The target is thioredoxin from Actinomycetota: MIELDAGTFEAAISDGPLLVDFWAPWCRPCKALEPILAELEATVPVAKLNVDDHPGLAARFDVLSIPTVTLFANGEPVSSLLGIRPKAHFTDWLTEVLPAAQVDADS

The starting binder is a nanobody, numbered sequentially along its chain: QVQLVESGGGLVQVGGSLRLSCVVSGSILRFNTMGWYRQAPGKRREMVADIDNAGYAQYAGSVKGRFTISRDNAKKTSYLQMNNVKPEDTGVYYCRLVGRPSYWGQGTQVTVSS

Folding the sequences together gives this model.
Amino acid sequence: MIELDAGTFEAAISDGPLLVDFWAPWCRPCKALEPILAELEATVPVAKLNVDDHPGLAARFDVLSIPTVTLFANGEPVSSLLGIRPKAHFTDWLTEVLPAAQVDADS
Amino acid sequence: QVQLVESGGGLVQVGGSLRLSCVVSGSILRFNTMGWYRQAPGKRREMVADIDNAGYAQYAGSVKGRFTISRDNAKKTSYLQMNNVKPEDTGVYYCRLVGRPSYWGQGTQVTVSS
Repeated sequence: MIELDAGTFEAAISDGPLLVDFWAPWCRPCKALEPILAELEATVPVAKLNVDDHPGLAARFDVLSIPTVTLFANGEPVSSLLGIRPKAHFTDWLTEVLPAAQVDADS
Repeated sequence: QVQLVESGGGLVQVGGSLRLSCVVSGSILRFNTMGWYRQAPGKRREMVADIDNAGYAQYAGSVKGRFTISRDNAKKTSYLQMNNVKPEDTGVYYCRLVGRPSYWGQGTQVTVSS
């Protein structure tokens, strides 16, 4: 799972569908989410962004709470899930949003 | 143009109940998480509840067990059922359609009085 920074973020979200985990080291639910996101990497690439190190990026994408997991496609956020959740919530979410992100090349 | 309109706010006595509605108009993606946030005077806007496209709900600890969020995708509406309200629940309640950009309603006032 790749850790993004200000220098790598734009390129990473432009290459195709990418889940970005907005997290912080003090966030226990964020850490508990990591194993679930590691399993999701079989379905879609996953990266993480430390919001303490990059508050400007968190603000730019309207991240009001952590953890927040946002699906990006073609440089644009498509949908977000908020807070820690069982894997089934993420897989149910992606079943609908991931195909929409891959079909909508203009977004 | 996407618009969110809250309704159902008003005055409610401590221990009472109130139901807020948020109707989404215009073109929307049914895949978006919908949420309710609140802001008391002099405080930051805080999350109250959200519900994703699959119907899974989450709550702030301060409202868990008292408030229930639901959504009706056919009516493009989110509901917040507020039970056993407390003075600290007083504030302006905003609905949110989570995305880029997030869409926000104008807010509806909830005032809890004894």

Every structure and binding effect here is computed, not measured.

## Mutant 1

What happens to affinity when D52F, Y56V and Q58E enter the binder's CDR2?

Prediction: Affinity falls, with no reliable pose. Binder Asp52 loses the charge that pairs with target Arg85, Tyr56 the hydroxyl that bonds to target Asp92, and Gln58 the amide that bonds to target Leu82's backbone. Any of these could matter.

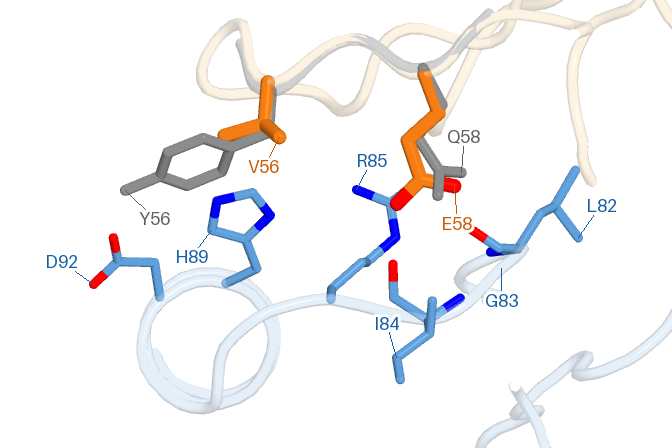
Q58E and Y56V laid onto the starting pose near target Leu82, Arg85, His89 and Asp92, with old side chains gray, new ones orange and target residues blue. The close-ups each come from a single predicted structure, whose polar contacts are dashed; the text counts only contacts that most of the models share.

## Mutant 2

Would you say Q58I alone pushes affinity up or down?

Prediction: Down, and the pose is uncertain. Binder Gln58 rests against target Arg85 while hydrogen-bonding to the Leu82 backbone. Isoleucine cannot make that bond, which may explain the decline.

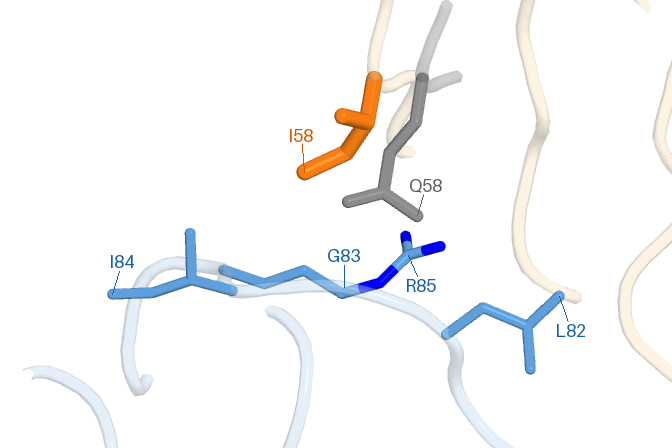
Q58I beside target Leu82 and Arg85.

## Mutant 3

Does the CDR3 mutant R96Y bind less or more avidly than the parent sequence, our best design so far?

Prediction: Less avidly, with no dependable pose. Binder Arg96 lies against target Leu64 and holds Asp62 by a salt bridge and a hydrogen bond to its backbone. Neutral tyrosine cannot supply the charge.

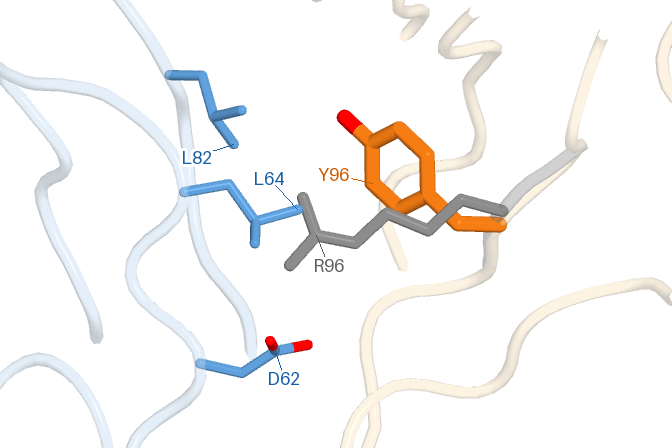
R96Y near target Asp62, Leu64 and Leu82.

## Mutant 4

Would skipping F31L, N53R and A54V mean missing a better binder?

Prediction: No, binding declines and the placement is unclear. In CDR1, binder Phe31 covers target Glu96, Val97 and Ala100, whereas Asn53 and Ala54 only graze that helix. Losing the ring may hurt, but the swaps cannot be separated.

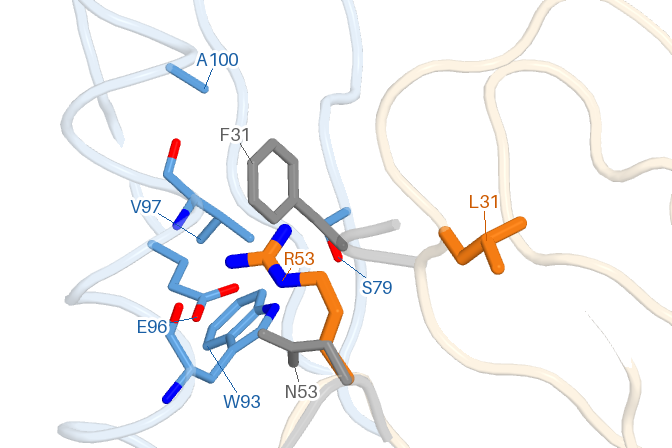
F31L and N53R laid onto the parent pose near target Trp93, Glu96 and Val97.

## Mutant 5

Are F31Y, Y56W and Q58I worth making together?

Prediction: Probably not; binding falls and no trustworthy pose emerges. Larger side chains replace binder Phe31 and Tyr56, both against the target helix. Q58I is already unfavorable alone, so neither aromatic swap can be judged.

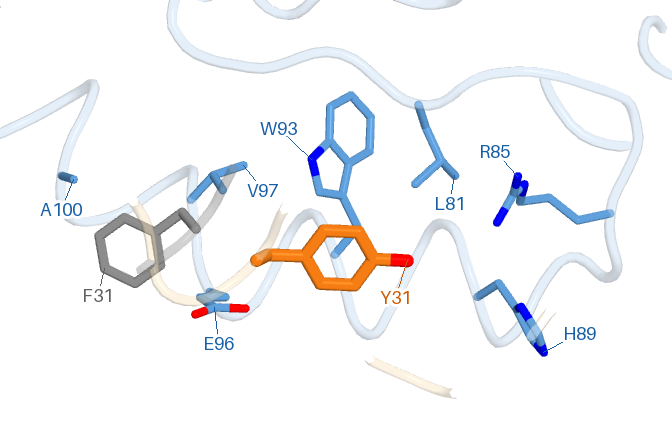
F31Y near target Trp93, Glu96, Val97 and Ala100.

## Mutant 6

Does binding survive the CDR2 swaps N53Y, A54R and A57P intact?

Prediction: Yes, and it improves. Where asparagine and alanine hardly reached the target, binder Tyr53 now lies against Trp93 and hydrogen-bonds to Glu96, while Arg54 meets His89 and Trp93 and bonds to the His89 backbone. Binder Pro57 brushes target Arg85.

Fuller coverage of the helix seems to outweigh the links lost from binder Asp52 to target Arg85 and binder Tyr56 to target Asp92. All three swaps join the parent sequence.

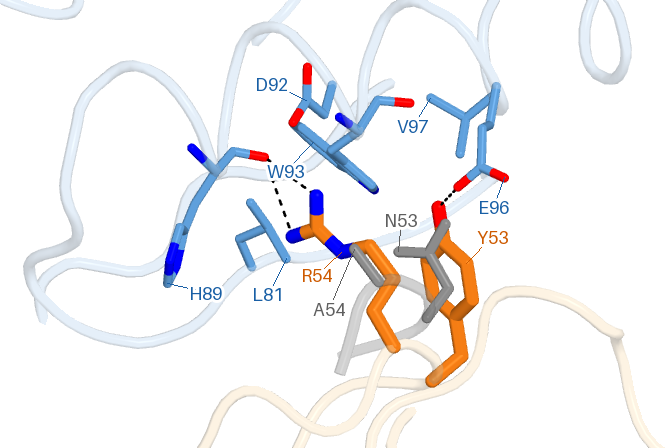
N53Y and A54R near target His89, Trp93 and Glu96.

## Mutant 7

What happens to affinity when V98L is introduced into CDR3?

Prediction: It falls sharply. Binder Val98 sits against Leu82 on a target strand. Leucine is also hydrophobic but reaches farther, and may not fit this loop as it stands; without a reliable pose, that remains a guess.

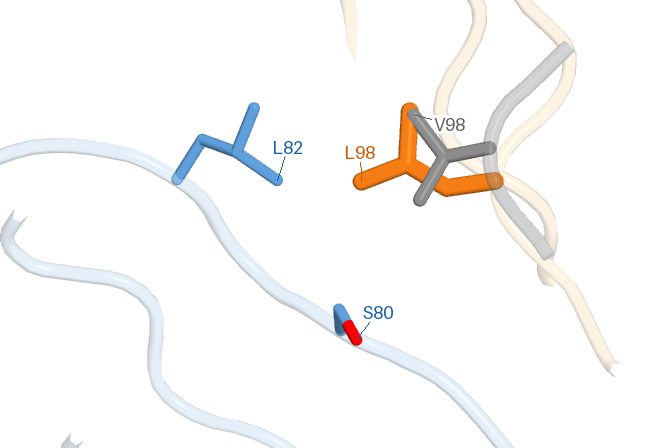
V98L beside target Ser80 and Leu82.

## Mutant 8

In your view, does Y53W move affinity up or down?

Prediction: Far down, with the pose unresolved. Binder Tyr53 both touches target Trp93 and hydrogen-bonds to Glu96. Tryptophan's bulkier ring may suit that spot poorly.

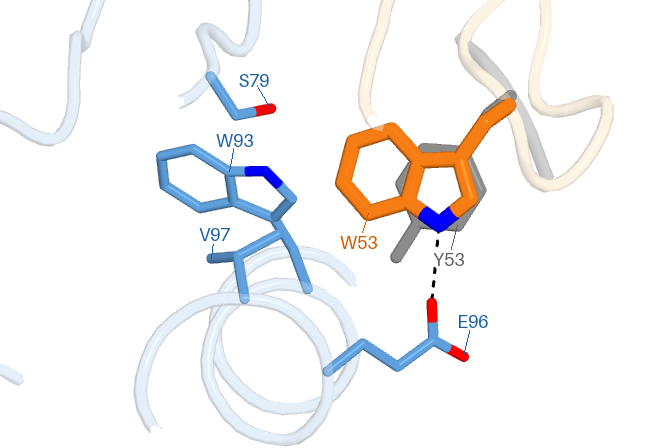
Y53W near target Trp93, Glu96 and Val97.

## Mutant 9

Can you tell whether P101G binds less or more avidly than the parent sequence?

Prediction: Much more avidly, though neither residue at this CDR3 position steadily touches the target. Binder Arg54 gains salt bridges to target Asp92 and Glu96, binder Asp52 takes over target Arg85 from Asp50, and binder Thr33 loses its bond to target Ser80. Exchanging rigid proline for flexible glycine may let the binder settle better. P101G is carried forward.

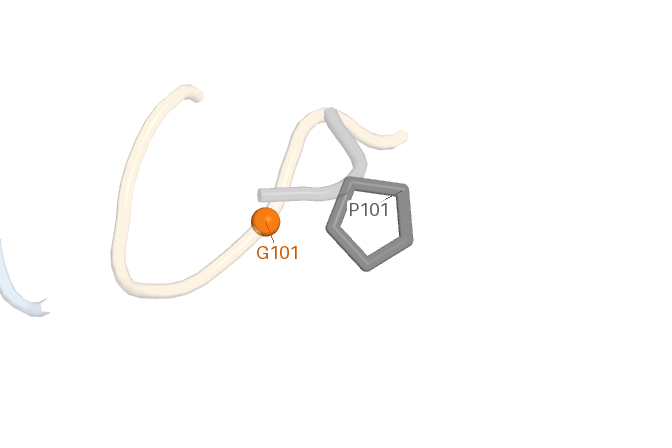
P101G, with the parent laid onto the mutant's pose and no target residue close enough to draw.

## Mutant 10

Would leaving out F31V cost us a better binder?

Prediction: No, binding drops steeply. Valine touches target Trp93 and Glu96 but gives up Phe31's reach to Val97 and Ala100, along with its backbone bond to target Ser79. Binder Tyr53 and Gln58 also lose hydrogen bonds, suggesting that the large ring helps seat the whole interface.

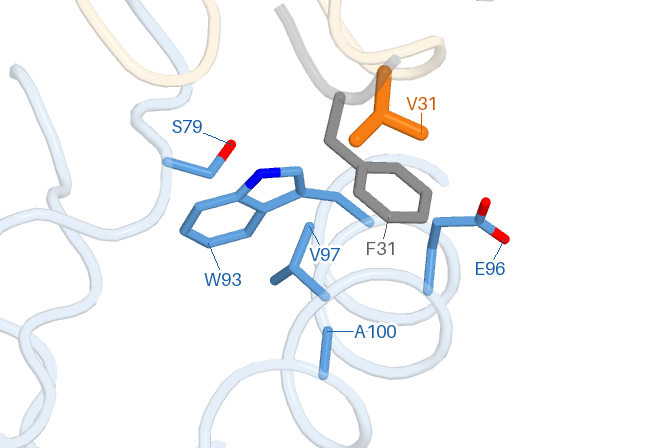
F31V near target Ser79, Trp93, Glu96, Val97 and Ala100.

## Mutant 11

How about R54A, R96M and G99W: worth it?

Prediction: Probably not; binding falls heavily and the pose shifts. Binder Ala54 forfeits the salt bridges to target Asp92 and Glu96, and Met96 keeps target Leu64 but releases Asp62. Binder Trp99 adds backbone bonds to target Ser79 and Ser80, which glycine scarcely contacted, if at all. These apparently cannot offset the losses, though no swap is isolated.

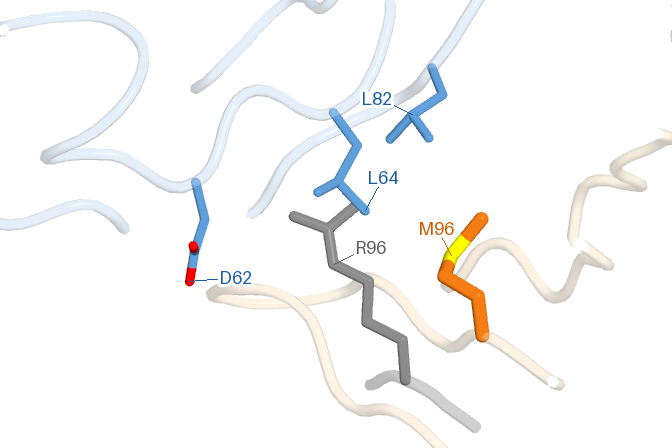
R96M near target Asp62, Leu64 and Leu82.

## Mutant 12

Does binding come through R54E intact?

Prediction: No, it weakens greatly. Binder Arg54 pairs with target Asp92 and Glu96, while glutamate merely rests on His89. The pose moves, and binder Phe31 leaves target Val97. Repulsion from the acidic helix is a plausible cause.

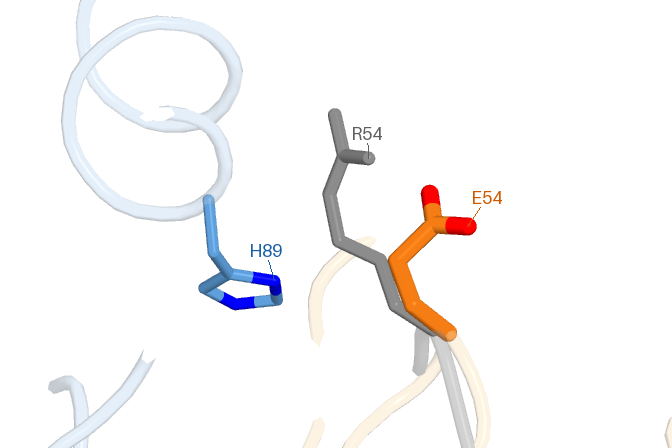
R54E beside target His89, with the parent laid onto the mutant's pose.

## Mutant 13

What happens to affinity when V98L is introduced with Gly101 in place?

Prediction: Affinity rises. In this parent, binder Val98 only skims target Ser80 and Leu82, and leucine reaches both. Binder Asp50 regains target Arg85, while Arg54 trades its salt bridges for a bond to target His89's backbone, despite nearing the positive Arg85.

The parent differs from that of mutant 7 only by P101G, so a looser loop perhaps makes room for leucine. V98L joins the parent sequence.

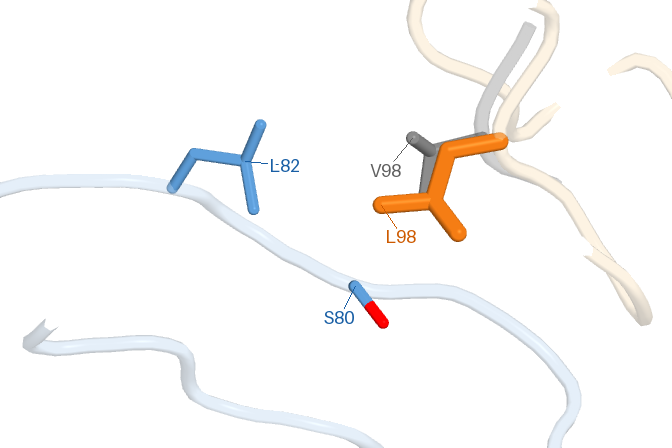
V98L against target Ser80 and Leu82.

## Mutant 14

Which way do you think Y53W pushes affinity in this parent sequence?

Prediction: Steeply down. Tryptophan keeps tyrosine's contacts with target Trp93 and Glu96, hydrogen bond included, and adds Leu81. However, neighboring binder Arg54 loses target His89. The bigger ring may disturb CDR2, so an added contact need not help.

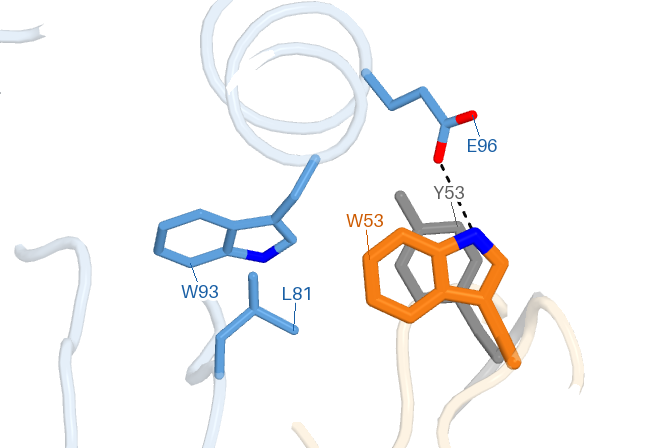
Y53W near target Leu81, Trp93 and Glu96.

## Mutant 15

Would you expect the CDR3 mutant G99S to bind less or more avidly?

Prediction: Less avidly. Glycine and serine alike just brush target Val78 and Ser79, so contacts do not explain it. The loop may need glycine's backbone freedom.

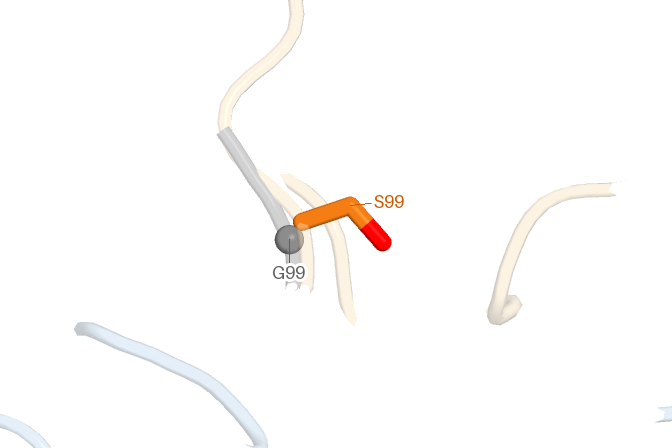
G99S, with no target residue close enough to draw.

## Mutant 16

If R96L were dropped from the panel, would we miss a better binder?

Prediction: No, binding declines markedly. Leucine still touches target Leu64 but loses both of arginine's links to Asp62. In the binder's framework, Trp104 also loses its bond to target Asp62, and Tyr37 leaves target Leu64. Hydrophobic contact alone seems insufficient here.

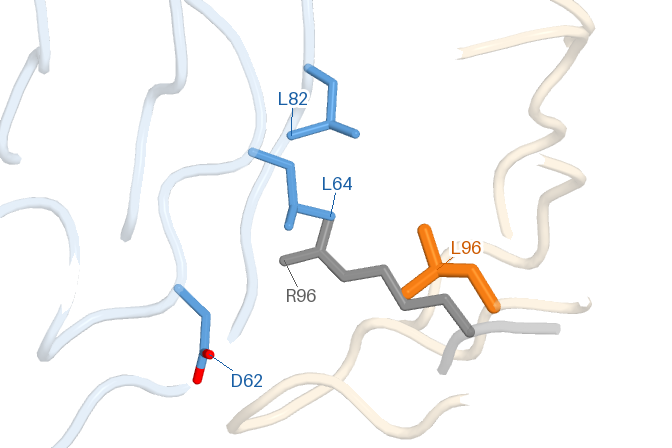
R96L near target Asp62, Leu64 and Leu82.

## Mutant 17

Is it worth combining R30Q, R54K and G99E?

Prediction: Probably not; binding falls a long way. Binder Gln30 loses arginine's faint contact with target Glu96, and Glu99 only grazes the target strand. Binder Lys54 forms a salt bridge with target Asp92 but lacks arginine's bond to the His89 backbone, and binder Tyr53 lets go of target Glu96. The blame cannot be assigned to one swap.

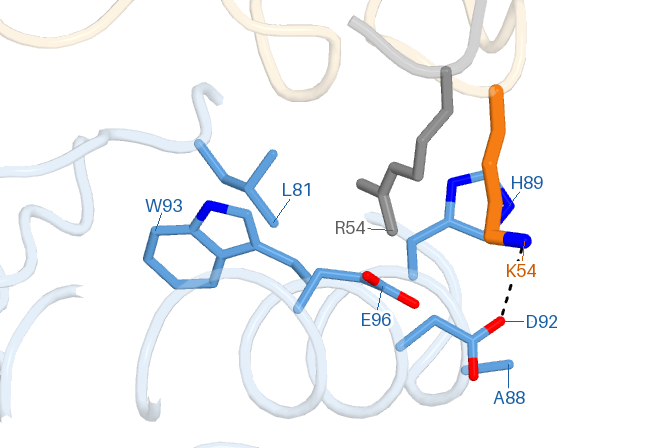
R54K near target His89, Asp92, Trp93 and Glu96.

## What this target wants

The best design is mutant 13, carrying N53Y, A54R, A57P, V98L and P101G. It has a confidently modelled interface and is predicted to bind far better than the start.

Its sequence: QVQLVESGGGLVQVGGSLRLSCVVSGSILRFNTMGWYRQAPGKRREMVADIDYRGYPQYAGSVKGRFTISRDNAKKTSYLQMNNVKPEDTGVYYCRLLGRGSYWGQGTQVTVSS

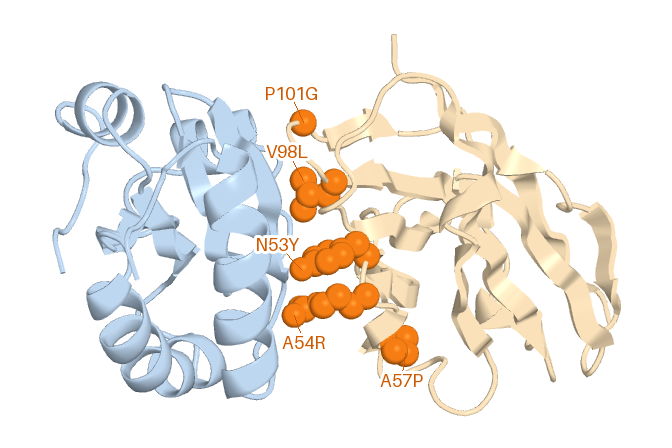
The final complex, with the target pale blue, the binder pale orange and side chains that differ from the start as orange spheres.

Along the target helix from His89 to Ala100, the predictions favor fitted aromatics, binder Phe31 and Tyr53, with Arg54 beside them and Tyr56 on His89. At the target loops, they favor complementary charges: binder Asp50 and Asp52 for Arg85, and binder Arg96 for Asp62, supported by Ser102 and Trp104. At the target strand, they favor binder Gln58 bonding to Leu82's backbone and hydrophobic Leu98 against Ser80 and Leu82, the latter only with Gly101. Glycine is also preferred at binder position 99.

In the binder, the predictions argue against a small side chain at 31, tryptophan at 53, an acid at 54, isoleucine at 58 and an uncharged residue at 96.